# Tuning a minibinder against a MoaD/ThiS family protein

The target, a MoaD/ThiS family protein: MVVEVRVEVHLARGLRVHVEAPDRVVVSGASAREAIDDLIRLHPALGKFVLDDARRLRRHVNIFINDEQLCDRDQLSDQVSDGDRIHILPAVSGGTSEDNQGLRSDHD

The starting minibinder, 89 residues long: DKLFRKKIKEFLKMIKNNDSDYAEIALKLSDDFDLGYVESKKAGFKAWALYNKDLNAVFLTTNFDKFMKFLEENSKILQKDIEEYEARQ

The predicted pose of the binder on its target:
């Protein structure tokens, strides 16, 4: 017997200016991969703003599962539970090229 | 450090003055960096970020203390960037 896992995906306003979609979409899936795939099935135009051509999370797109940042940006293997909330955050408005500008974004 | 701290105070004031259920707030520090904040009161969600000029998050967290610690660790770089930016304005 398969238990359906239902999660709410909250779409930031910055995403919704590109695609007509509600701010909240209920999807099913037991992992971030499954939830995002279901979201894109329901709203196909979101696909190019969330995933790259290799189906990895786009570099400046950020996902939180409840209060925790998504760990696996490549496979989106992070598990989700029934009633979880997924928040998809694009970069806030502005430029088009990538550079760290010398900041210490170190690991400790 | 004066400009850095002034910008942080301004950013926090913009957040404090927000009265909508959903907010995306950004404050430009320089050509190279923006401060960012997103909040959904309905979802109980808050996140703080420092974005580079390409809008990649060089730091992103739901923990305010971690955000402030990151900014303090980089305060000299940010101060210098803000000084150079403001001198060109």

The site on the target combines a largely nonpolar strand surface (Phe64, His87 and Leu89), a loop containing Ala91, Val92 and Ser93, and a helical stretch around Arg13. All structures and binding outcomes described here are computed rather than measured. Each variant is built on, and compared with, the best design so far, called the template.

## 1. Variant V38D

Predicted binding by the V38D variant trails that of the template. Val38, in the binder's second strand, rests against target Leu89, whereas the aspartate variant cannot be placed reliably. A charge is probably unwelcome beside that nonpolar side chain.

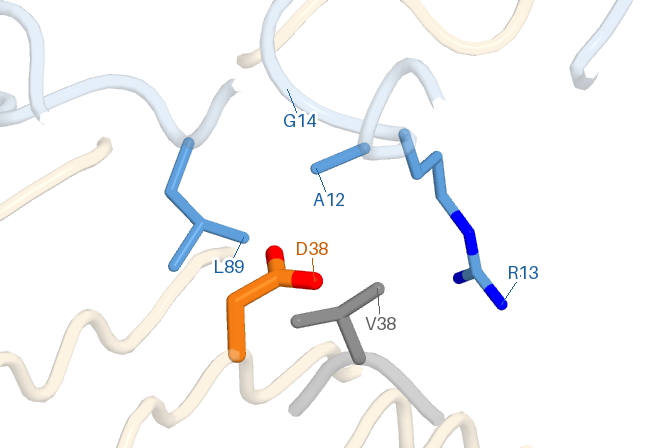
V38D, with the old side chain in gray, the new one in orange and target Ala12, Arg13, Gly14 and Leu89 in blue. Here and below, any dashes link polar atoms that lie close in one sampled model; the text goes by what most predictions agree on, which may be fewer bonds.

## 2. Variant Y22E

The binder is altered by Y22E, and its modelled grip tightens greatly. In the first strand, Tyr22 lies against target Ala12 and Arg13. Glu22 still contacts Arg13 and adds a salt bridge to target Arg16, a likely source of the gain. The binder also shifts, pairing its Lys42 with target Asp23. This variant becomes the template.

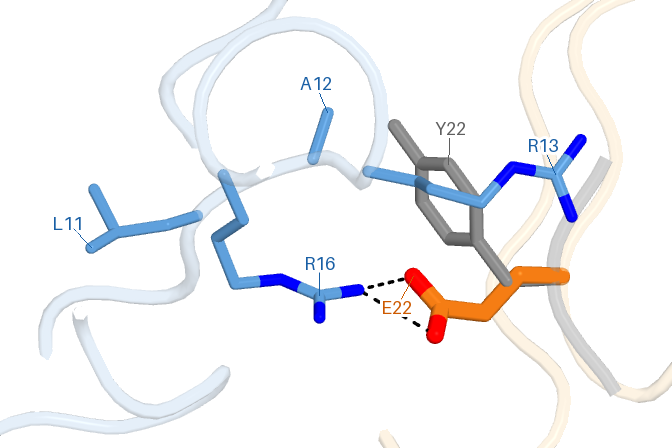
Y22E near target Arg13 and Arg16, with the old binder laid onto the new pose.

## 3. Variant Y51M/N56W

The binder is changed by Y51M/N56W, and severe impairment of binding is predicted. Tyr51, in the third strand, sits against target Ala91 and Val92, which methionine only grazes. Loop residue Trp56 gains contact with target Arg59 and Ser93, but the binder moves, and its Glu24 and Ala26 lose their hold on Val92. Poorer packing there may be the cause, though either mutation could be responsible.

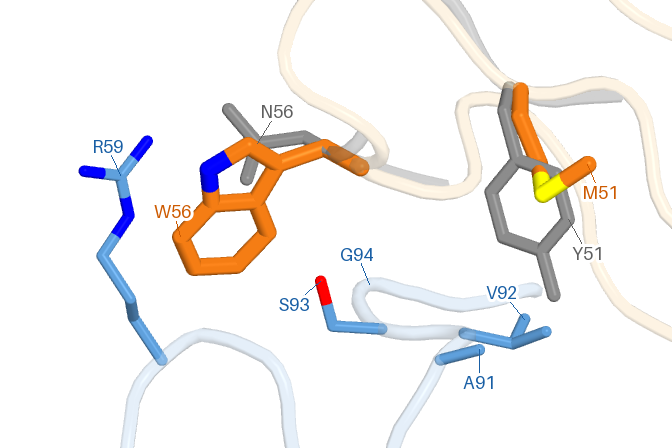
Y51M/N56W near target Arg59, Ala91, Val92 and Ser93, with the old binder laid onto the new pose.

## 4. Variant T61V

In mutant T61V, computed binding is greatly diminished. Thr61, in the fourth strand, only brushes target Phe64, and valine makes no lasting contact. The pose changes, costing backbone hydrogen bonds to target Arg13 and Arg85 and the salt bridge to Asp23. The residue's own contacts do not explain so large an effect.

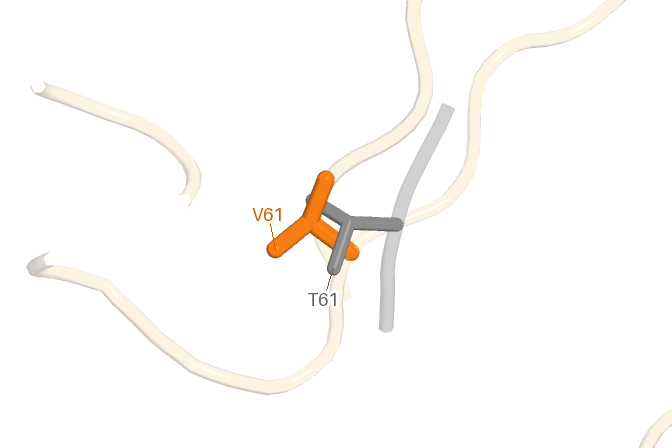
T61V, with the old binder laid onto the new pose and no target residue close enough to draw.

## 5. Variant E24M/F45L

Compared with the template, the binder carrying E24M/F45L shows a large loss of predicted affinity. Glu24, in the first strand, hydrogen-bonds to the backbone of target Arg13 and Gly14. Phe45, in the third, covers target Phe64, His87 and Leu89. The variant has no dependable placement, and lost hydrogen bonds, reduced aromatic packing or both could be to blame.

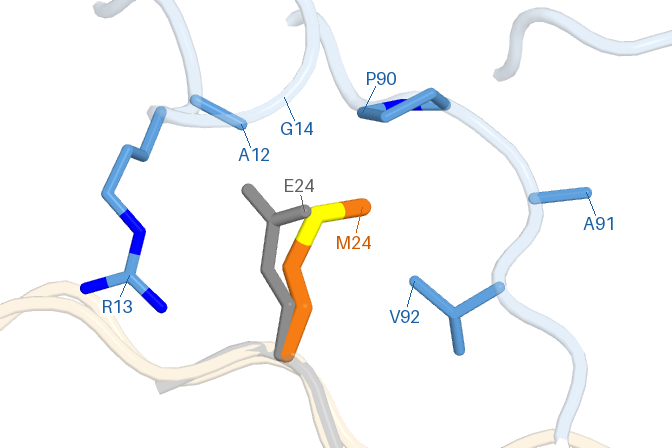
E24M near target Arg13, Gly14 and Val92, with the variant laid onto the earlier pose.

## 6. Variant D34L

Modelled binding by the D34L variant falls short of the template's. Asp34, in the second strand, hydrogen-bonds to target Ser93 and the backbone of Gly94. Leucine's side chain cannot do so, and merely skims target Val92 in a shifted pose. This position appears to need a polar group.

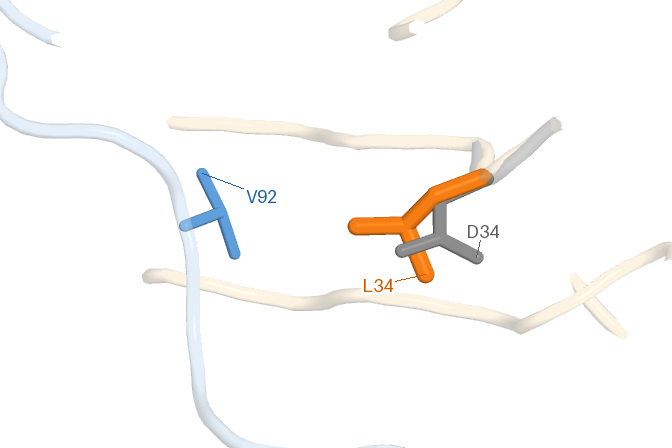
D34L near target Val92, with the old binder laid onto the new pose.

## 7. Variant E22L/D54K

Altering the binder by E22L/D54K greatly loosens its predicted grip, and its position on the target becomes uncertain. Leu22 cannot form the salt bridge to target Arg16. Loop residue Asp54 makes a backbone hydrogen bond to target His60, and a lysine here might be repelled by neighboring target Arg59. The two effects cannot be separated.

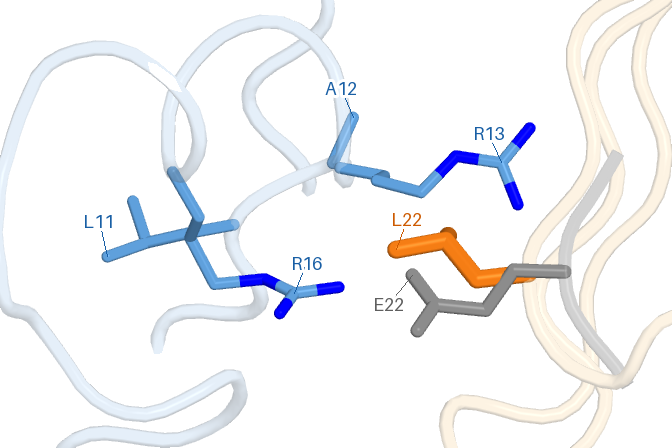
E22L near target Arg13 and Arg16, with the variant laid onto the earlier pose.

## 8. Variant A26G/N56E

The binder is changed by A26G/N56E, and enhanced binding is predicted. Loop residue Asn56 hardly reaches target Arg59, whereas the longer, charged Glu56 forms a salt bridge with it. In the first strand, Gly26 gives up alanine's packing against target Val92 and Ser93. The charge pair is a plausible benefit, but neither mutation is tested alone. Both enter the template.

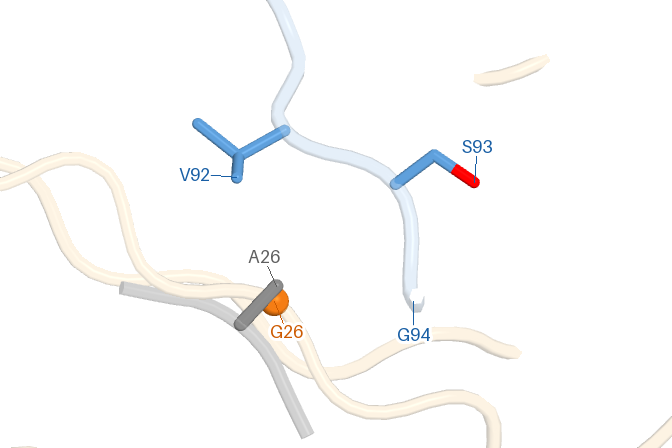
A26G near target Val92, Ser93 and Gly94.

## 9. Variant L60I

In mutant L60I, computed binding is enhanced. This fourth-strand residue stays against target Asn62 and Phe64 but leaves Gln69. Binder Thr62 gains packing against target Asp67, while binder Val38 and Ala47 lose theirs against target Leu89 and Phe64, respectively. The contacts give no clear explanation, though β-branched isoleucine may suit the strand better. The mutation is carried forward.

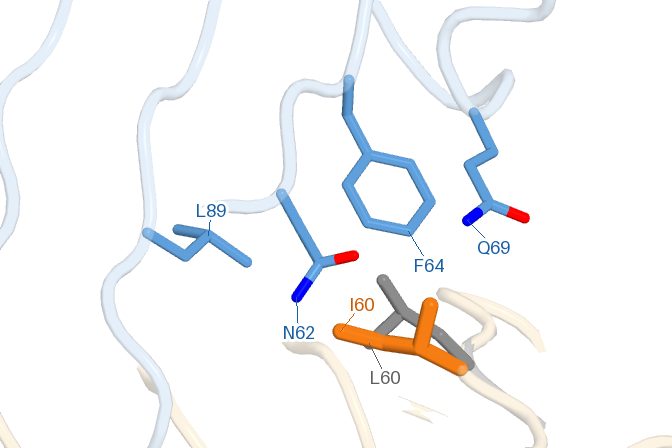
L60I near target Asn62, Phe64, Gln69 and Leu89.

## 10. Variant E22Y

Relative to the template, the binder carrying E22Y shows a loss of predicted affinity. Tyrosine recovers its contacts with target Ala12 and Arg13 but forfeits the salt bridge to Arg16, and binder Ala43 loses its backbone hydrogen bond to target Arg85. This reversal supports the value of a negative charge here.

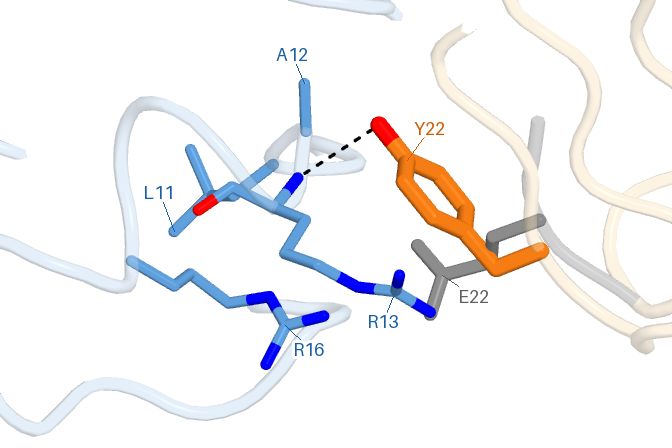
E22Y near target Ala12, Arg13 and Arg16.

## 11. Variant L55M

Predicted binding by the L55M variant resembles that of the template. In this binder loop, both side chains lie against target Ser93, and methionine also reaches Ala91. Their similar size and nonpolar character may make them interchangeable. The template keeps Leu55.

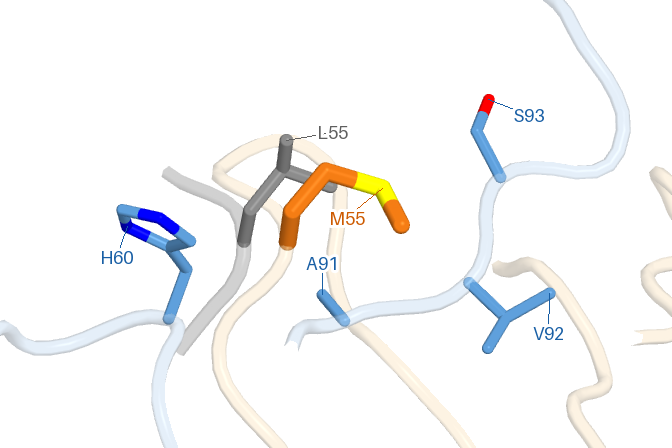
L55M near target His60, Ala91, Val92 and Ser93.

## 12. Variant D34N

The binder is altered by D34N, and its modelled grip stays much as it was. Asparagine trades the hydrogen bonds to target Ser93 and Gly94 for one to the backbone of Val92. Read alongside D34L, this suggests that hydrogen bonding matters more here than charge. Asp34 is retained.

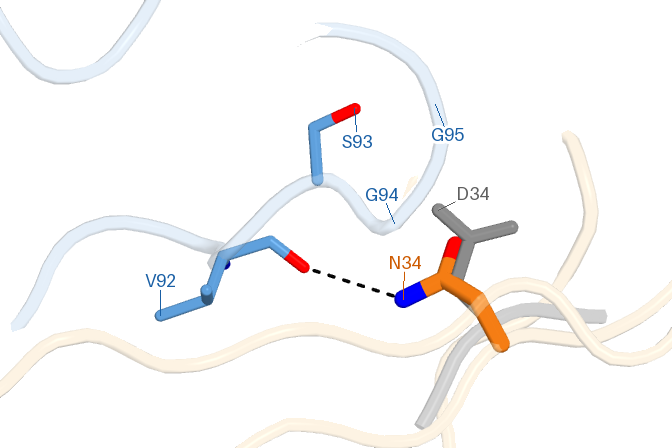
D34N near target Val92, Ser93, Gly94 and Gly95.

## 13. Variant E22Y/Y51W

The binder is changed by E22Y/Y51W, and a steep fall in predicted binding follows. Tyr22 again sacrifices the salt bridge to target Arg16. Trp51 spreads over target Asn62, Pro90 and Ala91 and hydrogen-bonds to the backbone of Val92. Since E22Y alone costs less, tryptophan probably adds a penalty despite these contacts, perhaps through its bulk.

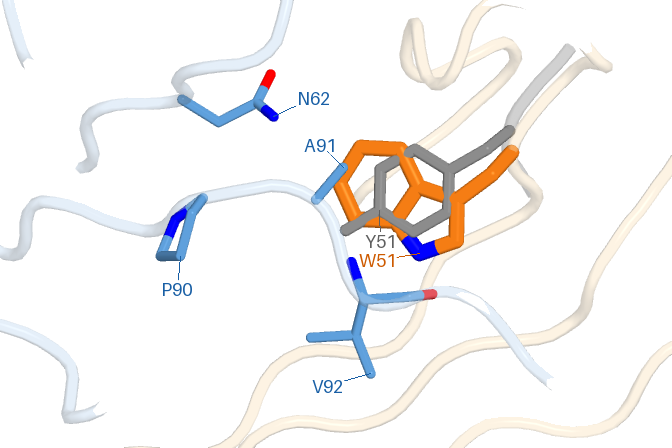
Y51W near target Asn62, Pro90, Ala91 and Val92.

## 14. Variant G26N/F45A

In mutant G26N/F45A, computed binding is sharply diminished, and no trustworthy arrangement of the complex emerges. Ala45 lacks the ring that covers target Phe64, His87 and Leu89, while Asn26 adds a side chain near target Val92 to Gly94. Either lost packing or new crowding could account for the result.

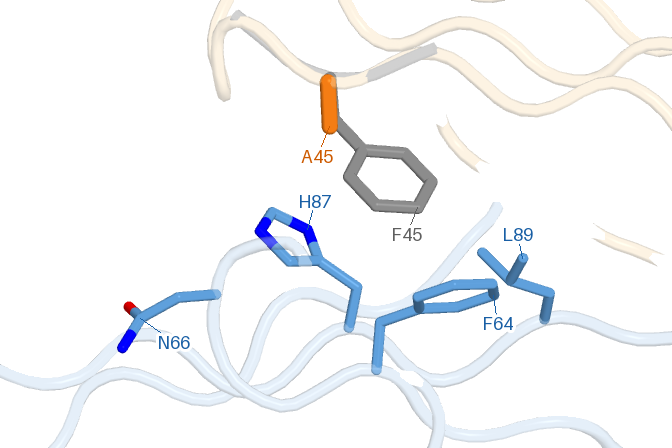
F45A near target Phe64, Asn66, His87 and Leu89.

## 15. Variant Y51F

Compared with the template, the binder carrying Y51F shows essentially no change in predicted affinity. Phenylalanine meets target Ala91 and Val92 as tyrosine does, so the ring seems to do the work and the hydroxyl looks dispensable. Tyr51 stays.

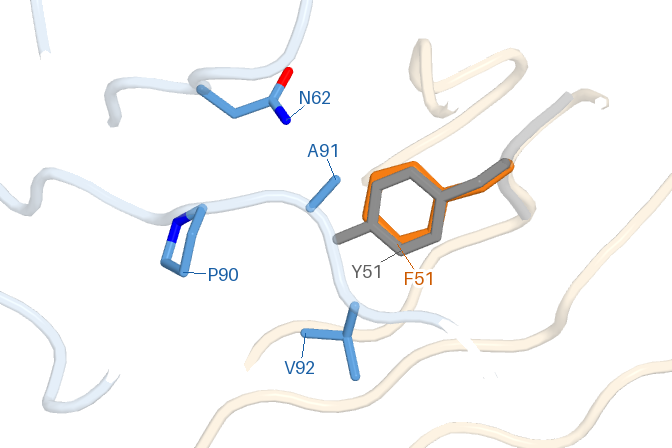
Y51F near target Asn62, Pro90, Ala91 and Val92.

## 16. Variant L27F/Y37V

Modelled binding by the L27F/Y37V variant is close to the template's. Before and after, these first- and second-strand positions only graze target Gly94 and Val92, respectively, which may explain their tolerance. Added packing elsewhere, against target Ala12, Phe64 and Leu89, brings no net benefit. Neither mutation is kept.

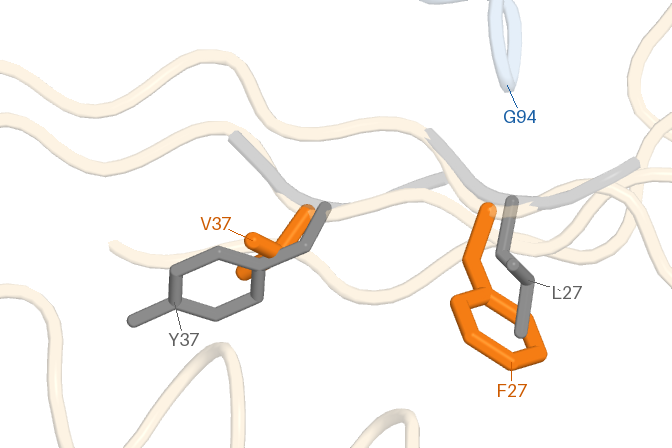
L27F/Y37V near target Gly94.

## 17. Variant L55G/I60L

Altering the binder by L55G/I60L greatly loosens its predicted grip. Gly55 loses the packing against target Ser93 and may make the loop more flexible. Leu60 regains target Gln69 but undoes an earlier improvement, and binder Ala43 loses its backbone hydrogen bond to target Arg85. Both mutations may contribute.

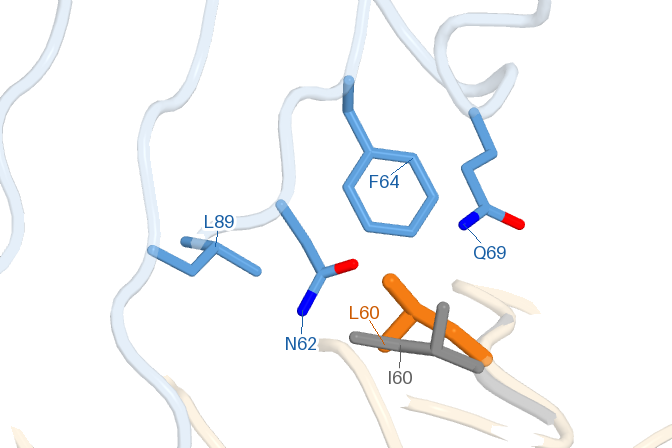
I60L near target Asn62, Phe64, Gln69 and Leu89.

## What this target wants from a binder

The best design carries Y22E/A26G/N56E/L60I. It is predicted to bind far better than the starting minibinder, with a confidently modelled interface.

Its sequence: DKLFRKKIKEFLKMIKNNDSDEAEIGLKLSDDFDLGYVESKKAGFKAWALYNKDLEAVFITTNFDKFMKFLEENSKILQKDIEEYEARQ

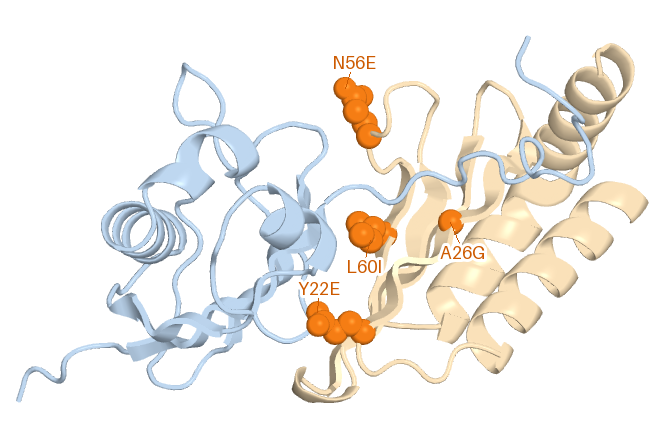
The final complex, with the target in pale blue, the binder in pale orange and the side chains that differ from the start as orange spheres.

The predictions favor complementary charges: binder Glu22 opposite target Arg16, binder Glu56 opposite target Arg59, and binder Lys42 opposite target Asp23. The evidence is clearest for Glu22, since Glu56 is introduced only with Gly26 and Lys42 is never varied.

They also favor nonpolar cover for target Phe64, supplied by binder Phe45 and Ile60, with isoleucine preferred to leucine. Along target Ala91 to Gly94, the binder does best with tyrosine or phenylalanine at 51, leucine or methionine at 55, and a hydrogen-bonding aspartate or asparagine at 34. Binder Glu24, Ala43, Asp54 and Thr62 complete the interface with hydrogen bonds involving backbone atoms.

The binder mutations to avoid, by these predictions, are aspartate at 38, leucine at 34, tyrosine at 22 and valine at 61, even though Thr61 scarcely meets the target. Shrinking Phe45 or Leu55, removing the acid at 24 or 54, and placing methionine or tryptophan at 51 also look risky, although each is seen only alongside a second mutation.